# Interface edits in a nanobody modelled against an aminotransferase-family enzyme

An aspartate, placed where a loop runs into a helix, marked the site on the target, an aminotransferase class I/II-fold pyridoxal phosphate-dependent enzyme from Alphaproteobacteria. The binder was a nanobody (VHH) of 123 residues. All structures were computed, and every effect on binding was judged from a prediction of the interface, not from measurement.

Target sequence: PLIRAFEKIRNHFGMNRTAQVAALAALEDQQYLAQVVDQVRASRATIAGVAKDHGLTALPSATNFVTVDMGGTGDLARAMVAALARRGVFVRMPFVAPQDRCIRVSCGTDADMAVLAEHFGAALEDARGTAQG

Starting nanobody sequence: QVQLQESGGGLVQAGGSLRLSCTASGRTSYVITMGWFRQAPGKEREFVATVKKISGTTDYADSVKGRFTISRDNAKNTVYLQMNSLKPEDTAVYYCAAARRAPYRLPEYYDYWGQGTQVTVSS

Co-folded model of the target and the binder:
């Protein structure tokens, strides 16, 4: 989305009147980017809060996702990914280290966070049951 | 469970201003939408304003647009309603409301409610 917005501005600089409109659009894009930063911060806090409410630890993050330590084995993390997916919540597992006990939850909209919050607990229960079996 | 505590109500002359506050406590990470409803004597509870946690998107009843402003401080789990240019018709008990989802304007979509705070606008 940011790259696309930048390409749009670049396309307008080819004309005098278009350049004037593009300059105003760039100022509005800076306000939009500030809003996106604020939204990401609020989304990260929501994800971390949901995890904490279920006794899990969210790792510090300044990115567009939150890493949540499941507090168990990789089987638990994989079961959680599957349980969330069955409920329409799509998360990933980390690539950087063989820490297969964590999941990564992307920041999202108010609707995305409501769905996450609604289903997180039930998914966790399912995951704990599956990982034991 | 989420508890909501309103403050800021009172008596004010027409044309005056009041600022209502509502602080949420408990399992507040699940609260996506906060807002205000009001109920005048003998009337049904009506929508006033809402604000969403992530987007910051606001919505207002037509009767209060341009006079009332809702805002939200996520760090404090607090929502504010700045009420300007108050009219006698604004006299009501104002209720803070919260939802775990992004509901529409109907009260039945809200999961949590405050005790209410009286606002009286004299002529």
């Amino acid at each position: 989305p940011l790259i696309r917005a930048f390409e749009k501005i670049r396309n307008h600089f080819g004309m005098n009147r278009t350049a004037q409109v593009a300059a105003l659009a760039a100022l509005e894009d800076q306000q939009y980017l500030a809003q996106v930063v604020d939204q990401v911060r609020a989304s990260r806090a929501t994800i971390a809060g949901v995890a904490k409410d279920h006794g899990l630890t969210a790792l510090p993050s300044a990115t567009n996702f939150v890493t949540v330590d499941m507090g168990g084995t990789g089987d638990l993390a994989r079961a959680m990914v599957a349980a969330l997916a069955r409920r329409g919540v799509f998360v990933r597992m980390p690539f950087v280290a063989p820490q297969d006990r964590c999941i990564r939850v992307s920041c999202g909209t108010d609707a995305d966070m409501a769905v996450l919050a609604e289903h997180f607990g039930a998914a966790l229960e399912d995951a704990r049951g599956t990982a034991q079996g | 469970q989420v508890q909501l505590q309103e403050s800021g109500g009172g008596l004010v002359q027409a044309g005056g201003s009041l600022r209502l506050s509502c602080t949420a406590s408990g399992r507040t990470s699940y609260v996506i939408t906060m807002g205000w409803f009001r109920q005048a004597p003998g009337k049904e509870r009506e929508f006033v304003a809402t604000v969403k946690k992530i987007s910051g998107t606001t919505d207002y009843a037509d009767s209060v647009k341009g006079r009332f402003t809702i805002s939200r401080d996520n760090a404090k789990n607090t929502v504010y309603l700045q009420m300007n240019s108050l009219k006698p018709e604004d006299t009501a008990v104002y209720y803070c409301a919260a939802a775990r989802r992004a509901p529409y304007r109907l009260p039945e979509y809200y999961d949590y409610w405050g005790q209410g705070t009286q606002v009286t606008v004299s002529s």

Numbering runs sequentially along each chain and follows no antibody scheme. In the starting model, the nanobody's CDR2 loop gathered around that aspartate, target Asp110, while CDR1 reached across a mostly helical surface to target Asp53 and His54. All edits were made in the nanobody, and each mutant was built on and compared with the current lead, initially the starting design.

## Mutant 1

Ile32Thr + Ser55Arg + Arg100Gly was a much poorer predicted binder, with no reliable binding mode. In the current lead, Ile32 of CDR1 rested on target Asp110, Met113 and Ala114, Ser55 of CDR2 hydrogen-bonded to Asp110, and Arg100 of CDR3 only grazed Ala114. Threonine offers less nonpolar surface, and arginine, despite its complementary charge, may have been too long to replace serine.

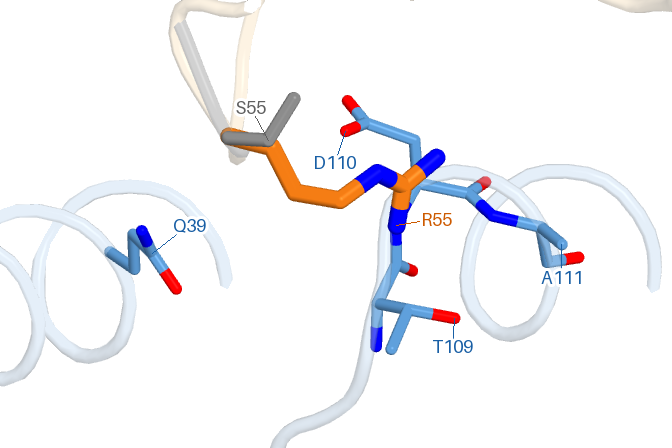
Ser55Arg overlaid on the earlier pose near target Thr109, Asp110 and Ala111, with the old side chain gray, the new one orange and target residues blue. In every panel, a dashed line is a polar contact in that particular model; the description keeps to bonds found in a majority of the models.

## Mutant 2

Ser29Asn + Ile32Leu + Ser55Gly ranked far lower and could not be placed with confidence. Ser29 of CDR1 had lain against target Gly49 and hydrogen-bonded to Asp53. A helix glycine allows close approach, which plausibly suits a small neighbor. Glycine at 55 also removed a hydroxyl beside target Asp110, while leucine reshaped the nonpolar contact at 32.

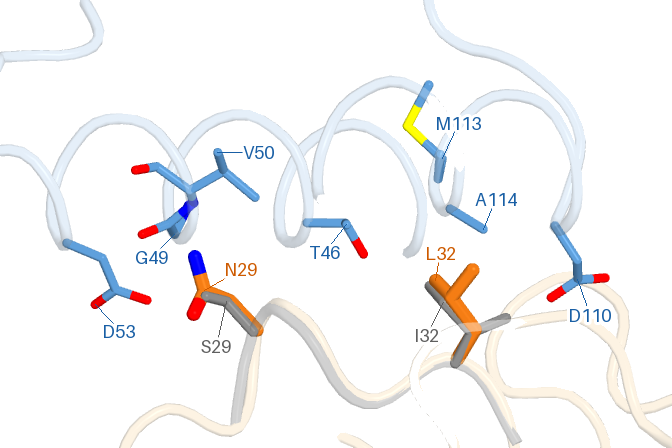
Ile32Leu and Ser29Asn overlaid on the earlier pose, with target Gly49, Asp53, Met113 and Ala114.

## Mutant 3

Ser29Leu + Ile32Met + Arg101Glu was predicted to bind much more weakly, and its placement was uncertain. Leucine could not supply the serine's hydrogen bond to target Asp53, and methionine was more flexible than isoleucine. Arg101 of CDR3 had only brushed target Ala114, but a glutamate there may have been repelled by this acidic site.

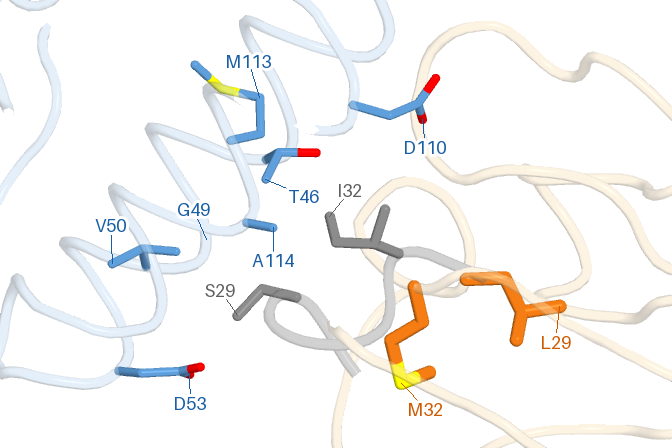
Ser29Leu and Ile32Met overlaid on the earlier pose, with target Gly49, Asp53 and Met113.

## Mutant 4

Lys52Arg + Thr57Arg + Leu106Pro ranked far worse, leaving no dependable pose. Only Lys52 of CDR2 had made steady contact, lying against target Asp110; Thr57 in CDR2 and Leu106 in CDR3 had made none. Arginine at 52 kept the charge, but its broader tip may have crowded the loop.

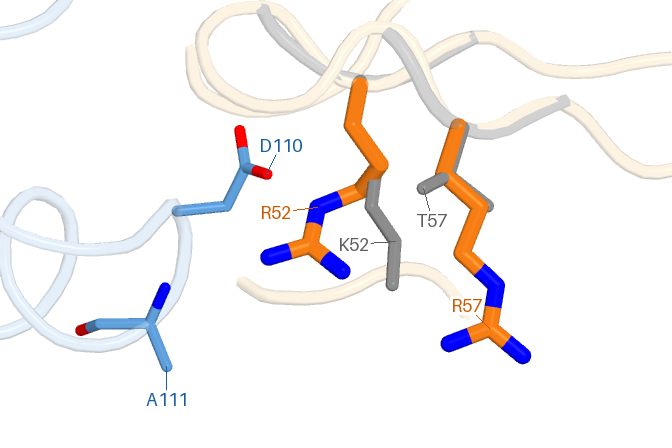
Lys52Arg and Thr57Arg overlaid on the earlier pose, with target Asp110 and Ala111.

## Mutant 5

Ser29Thr + Ile54His was predicted to be strongly deleterious, and no trustworthy complex emerged. Ile54 of CDR2 had nestled among target Gln39, Ala42, Ser43, Thr109, Asp110 and Met113, with a backbone hydrogen bond to Asp110. A flat, polar imidazole probably suited this niche poorly. Threonine kept the hydroxyl at 29 but added a methyl near target Gly49.

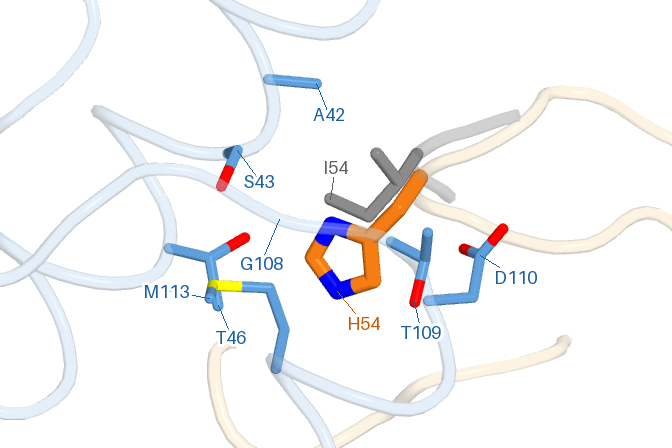
Ile54His overlaid on the earlier pose, among target Ala42, Ser43, Asp110 and Met113.

## Mutant 6

Tyr30Thr + Ile32Phe + Lys53Leu ranked much lower, without a credible pose. Tyr30 of CDR1 had leaned on target Asp53 and Ala117 and hydrogen-bonded to His54. Lys53 of CDR2 had hydrogen-bonded to target Thr46 and, through the backbone, to Asp110. Shortening one polar side chain and making the other nonpolar may have been costly; the larger ring at 32 could not be judged separately.

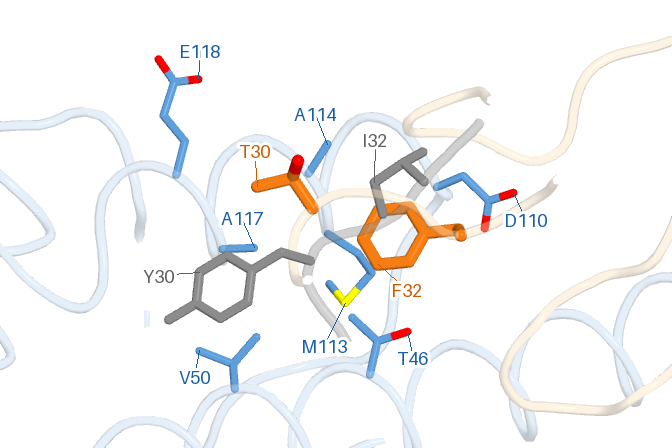
Ile32Phe and Tyr30Thr, with target Thr46, Met113, Ala114 and Ala117.

## Mutant 7

With Ile32Tyr + Arg101Ser, predicted binding was far weaker and the pose unresolved. Tyrosine brought a hydroxyl toward the largely nonpolar patch of target Met113 and Ala114, where it may have lacked a partner. Serine at 101 gave up a positive charge and a glancing contact with Ala114.

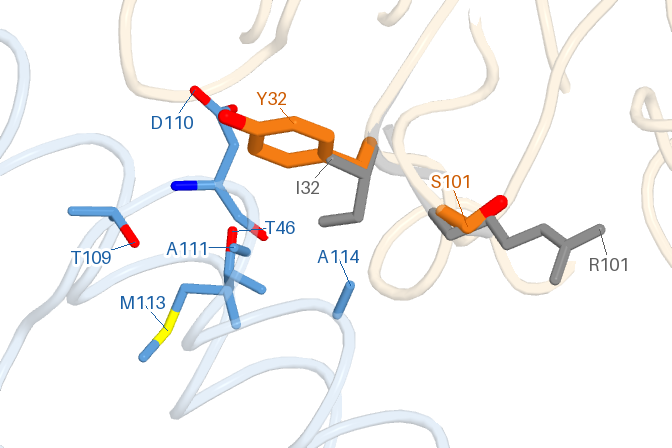
Ile32Tyr and Arg101Ser overlaid on the earlier pose, with target Asp110, Met113 and Ala114.

## Mutant 8

Tyr30Gly + Arg101Asp was a far poorer predicted binder and lacked a convincing placement. Glycine removed the side chain that had reached target Asp53, His54 and Ala117, and may have loosened CDR1. Aspartate at 101, like the earlier glutamate, introduced negative charge near an acidic surface.

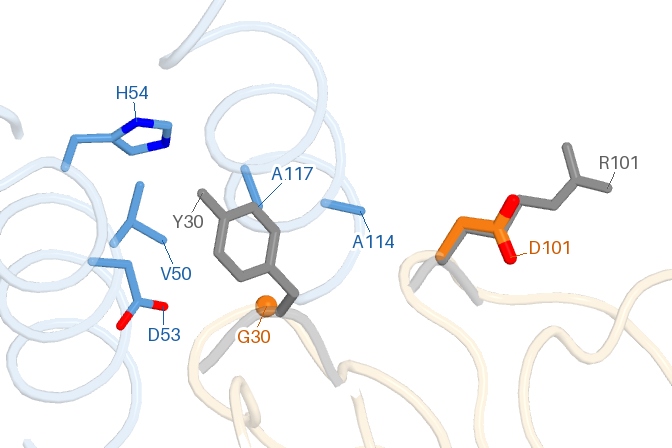
Tyr30Gly and Arg101Asp overlaid on the earlier pose, with target Asp53, His54, Ala114 and Ala117.

## Mutant 9

Ile32Phe + Arg101Pro ranked higher and became the current lead. Phe32 kept the isoleucine's contacts with target Asp110, Met113 and Ala114 and extended to Thr46 and Ala117. Pro101 settled against Asp110 and Ala114, where arginine had hardly engaged. Nanobody Lys53 lost its hydrogen bond to target Thr46.

Both rings plausibly suited a surface of small, nonpolar side chains, and proline may have stiffened CDR3. Neither edit was isolated, and mutant 6 had shown that Phe32 did not guarantee a gain.

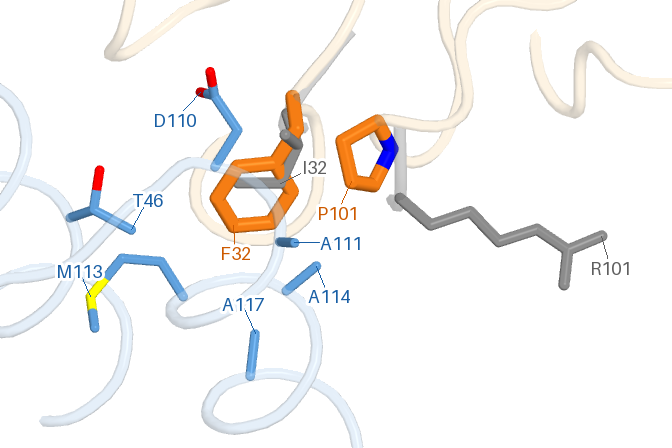
Ile32Phe and Arg101Pro, with target Thr46, Asp110, Met113, Ala114 and Ala117.

## Mutant 10

Arg27Glu + Lys53Ser + Arg100Asn ranked far worse, with no secure pose. All had been light contacts: Arg27 of CDR1 with target Asp53 and His54, Lys53 with Ala42, Thr46 and Asp110, and Arg100 with Ala114. Each edit removed positive charge, so weaker attraction to the target's carboxylates was a possible cause.

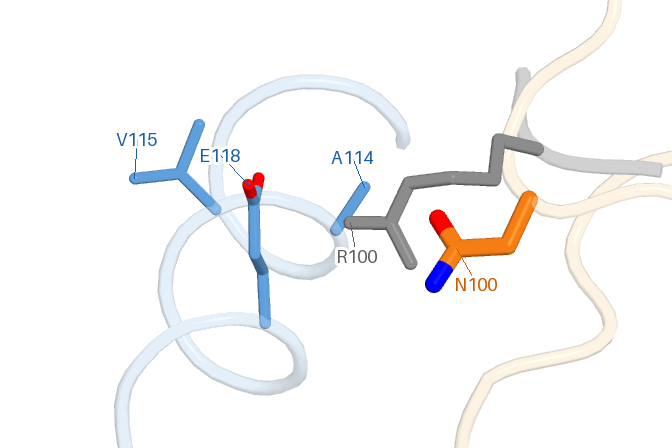
Arg100Asn overlaid on the earlier pose, with target Ala114, Val115 and Glu118.

## Mutant 11

Lys53Leu + Arg100His was also predicted to be strongly deleterious, and its binding mode was doubtful. The faint contacts of both residues explained little. Leucine is uncharged and histidine mostly so, again suggesting an electrostatic cost, perhaps involving target Asp110 and Glu118.

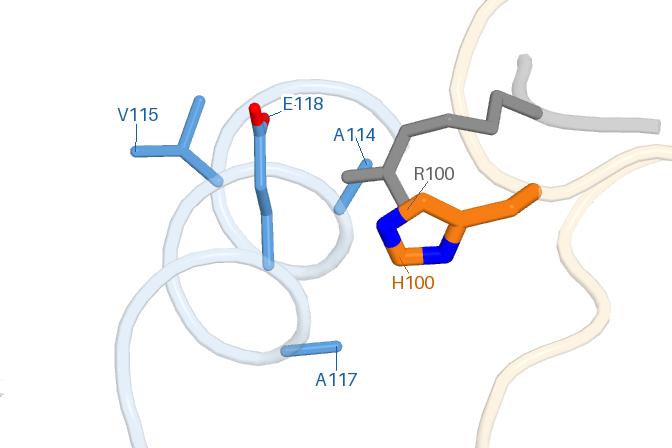
Arg100His, with target Ala114, Val115, Ala117 and Glu118.

## Mutant 12

Phe32Leu + Arg100Phe + Pro101Ser was predicted to bind far more weakly and gave no reliable complex. Leucine probably covered less of the patch from target Thr46 to Ala117, and serine gave up the proline ring that had lain on Asp110 and Ala114. Position 100 again lost its charge.

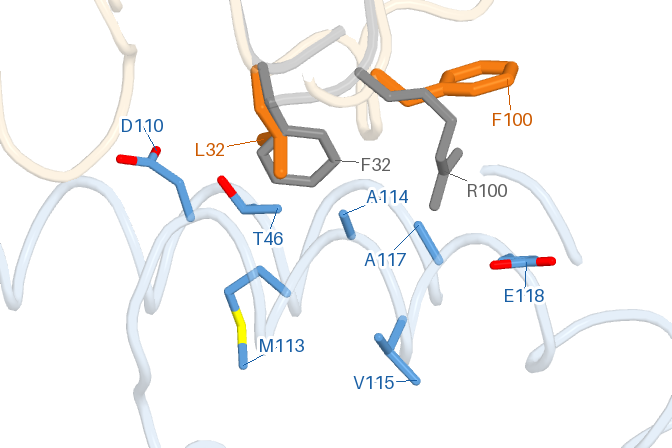
Phe32Leu and Arg100Phe overlaid on the earlier pose, with target Thr46, Met113, Ala114 and Glu118.

## Mutant 13

Thr57Arg + Ala99Gly + Tyr104Gly was a better predicted binder and was carried forward as the current lead. None of these positions, in CDR2 and CDR3, touched the target steadily before or after. Elsewhere, nanobody Arg27 gained a hydrogen bond to the backbone of target Asp53, and Ser29 gained one to the same residue. The benefit was presumably indirect, through loop shape or overall charge.

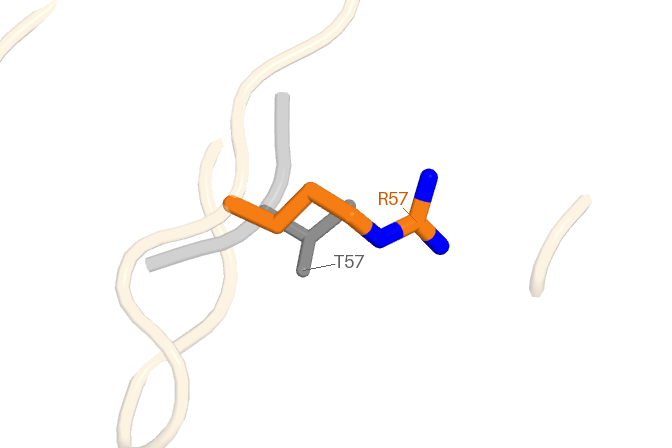
Thr57Arg, with no target residue near enough to be drawn.

## Mutant 14

Ser29Arg + Phe32Tyr + Ile54Ser ranked much lower, with no well-defined pose. Arginine was probably too bulky where Ser29 had fitted against target Gly49 and Val50 while bonding to Asp53. Tyrosine added a hydroxyl to the ring lying on target Met113 and Ala114, and serine likely underfilled the niche of Ile54 beside Ala42 and Ser43.

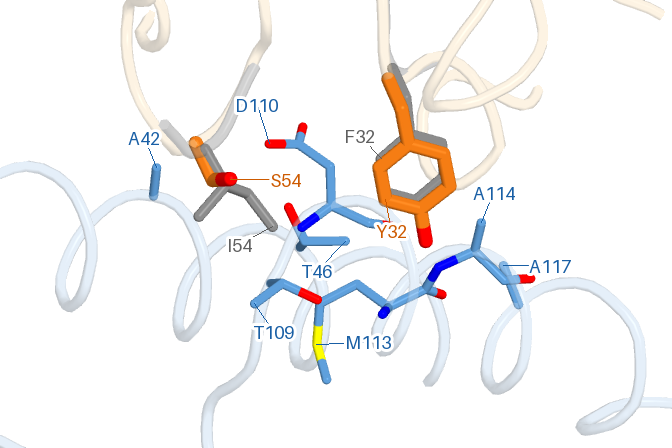
Ile54Ser and Phe32Tyr overlaid on the earlier pose, with target Ala42, Thr46, Asp110 and Met113.

## Mutant 15

Tyr30Val + Lys52Ser + Leu106Pro was predicted to be beneficial and took over as the current lead. Val30 only skimmed target Ala117 and Ser52 only skimmed Asp110, where their predecessors had made firmer contact. Pro106, like leucine, made no steady contact. Nanobody Lys53 regained its hydrogen bond to target Thr46, while Arg27 lost its bond to the Asp53 backbone.

The contacts did not clearly explain the gain, although less bulk at 52 may have let CDR2 settle. With Arg57 and Pro106 now both accommodated, suspicion for mutant 4 fell on Lys52Arg, albeit in a different background.

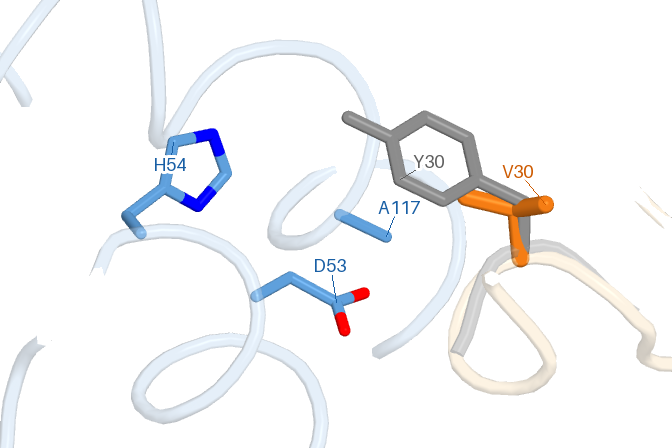
Tyr30Val, with target Asp53, His54 and Ala117.

## Mutant 16

Ser52Asn + Pro101Tyr ranked far worse and could not be positioned reliably. Pro101 had fitted against target Asp110, Ala111 and Ala114; tyrosine was much larger and released the backbone constraint. Asparagine at 52 may also have disturbed CDR2 beside Asp110, although size alone was no explanation, since lysine had been accommodated there.

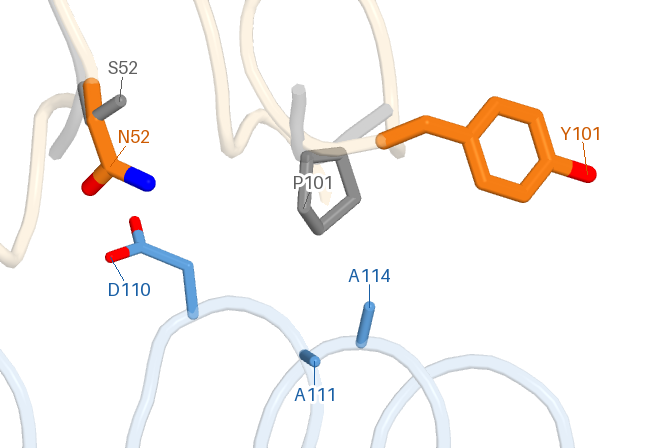
Pro101Tyr and Ser52Asn overlaid on the earlier pose, with target Asp110, Ala111 and Ala114.

## Mutant 17

Arg27Lys + Ser29Asn + Ser55Asn was a much poorer predicted binder, with an uncertain pose. In the current lead, Arg27 formed a salt bridge with target Asp53, Ser29 hydrogen-bonded to it, and Ser55 made a backbone hydrogen bond with Asp110. The edits preserved charge and polarity, suggesting that side-chain shape also mattered at one or more of these positions.

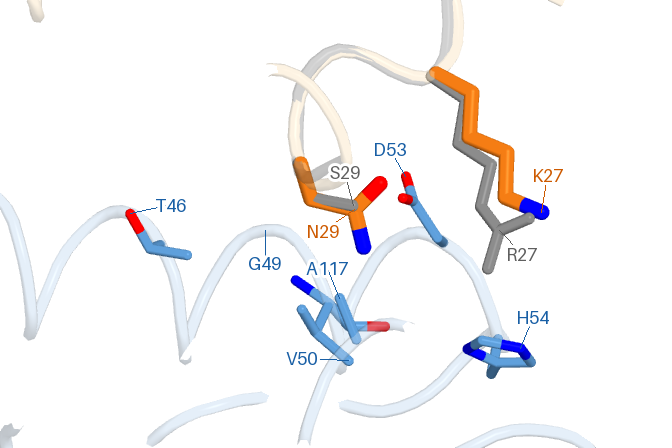
Ser29Asn and Arg27Lys overlaid on the earlier pose, with target Gly49, Val50, Asp53 and His54.

## Final design and what the predictions favored

Mutant 15 was the best design overall, ranking far higher than the start, with a confidently predicted interface. It carried Tyr30Val + Ile32Phe + Lys52Ser + Thr57Arg + Ala99Gly + Arg101Pro + Tyr104Gly + Leu106Pro.

Final nanobody sequence: QVQLQESGGGLVQAGGSLRLSCTASGRTSVVFTMGWFRQAPGKEREFVATVSKISGRTDYADSVKGRFTISRDNAKNTVYLQMNSLKPEDTAVYYCAAGRPAPGRPPEYYDYWGQGTQVTVSS

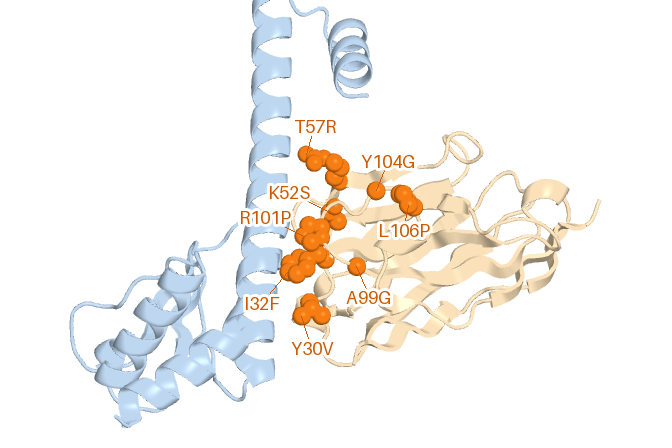
The whole final complex, with the target pale blue, the nanobody pale orange and side chains that differ from the start as orange spheres.

Because edits always came in groups, preferences at single positions remained inferences. The predictions favored a binder that engaged both target aspartates. At Asp110, nanobody Lys53, Ile54 and Ser55 made backbone hydrogen bonds, with Lys53 also bonding to target Thr46. At target Asp53, Arg27 supplied a salt bridge and the small Ser29 a hydrogen bond, tucked against Gly49 and Val50.

The rest of the site called for fitted nonpolar side chains: a branched Ile54 between target Ala42 and Met113, an aromatic Phe32 across Thr46, Met113, Ala114 and Ala117, and a compact Pro101 against Asp110, Ala111 and Ala114. Nanobody positions 30 and 52 could make do with light contact, though not with just any residue.

The predictions argued against enlarging Ser29, replacing Ser55, putting polar side chains at 32 or 54, adding acidic residues at 27 or 101, and removing the positive charge at 53 or 100.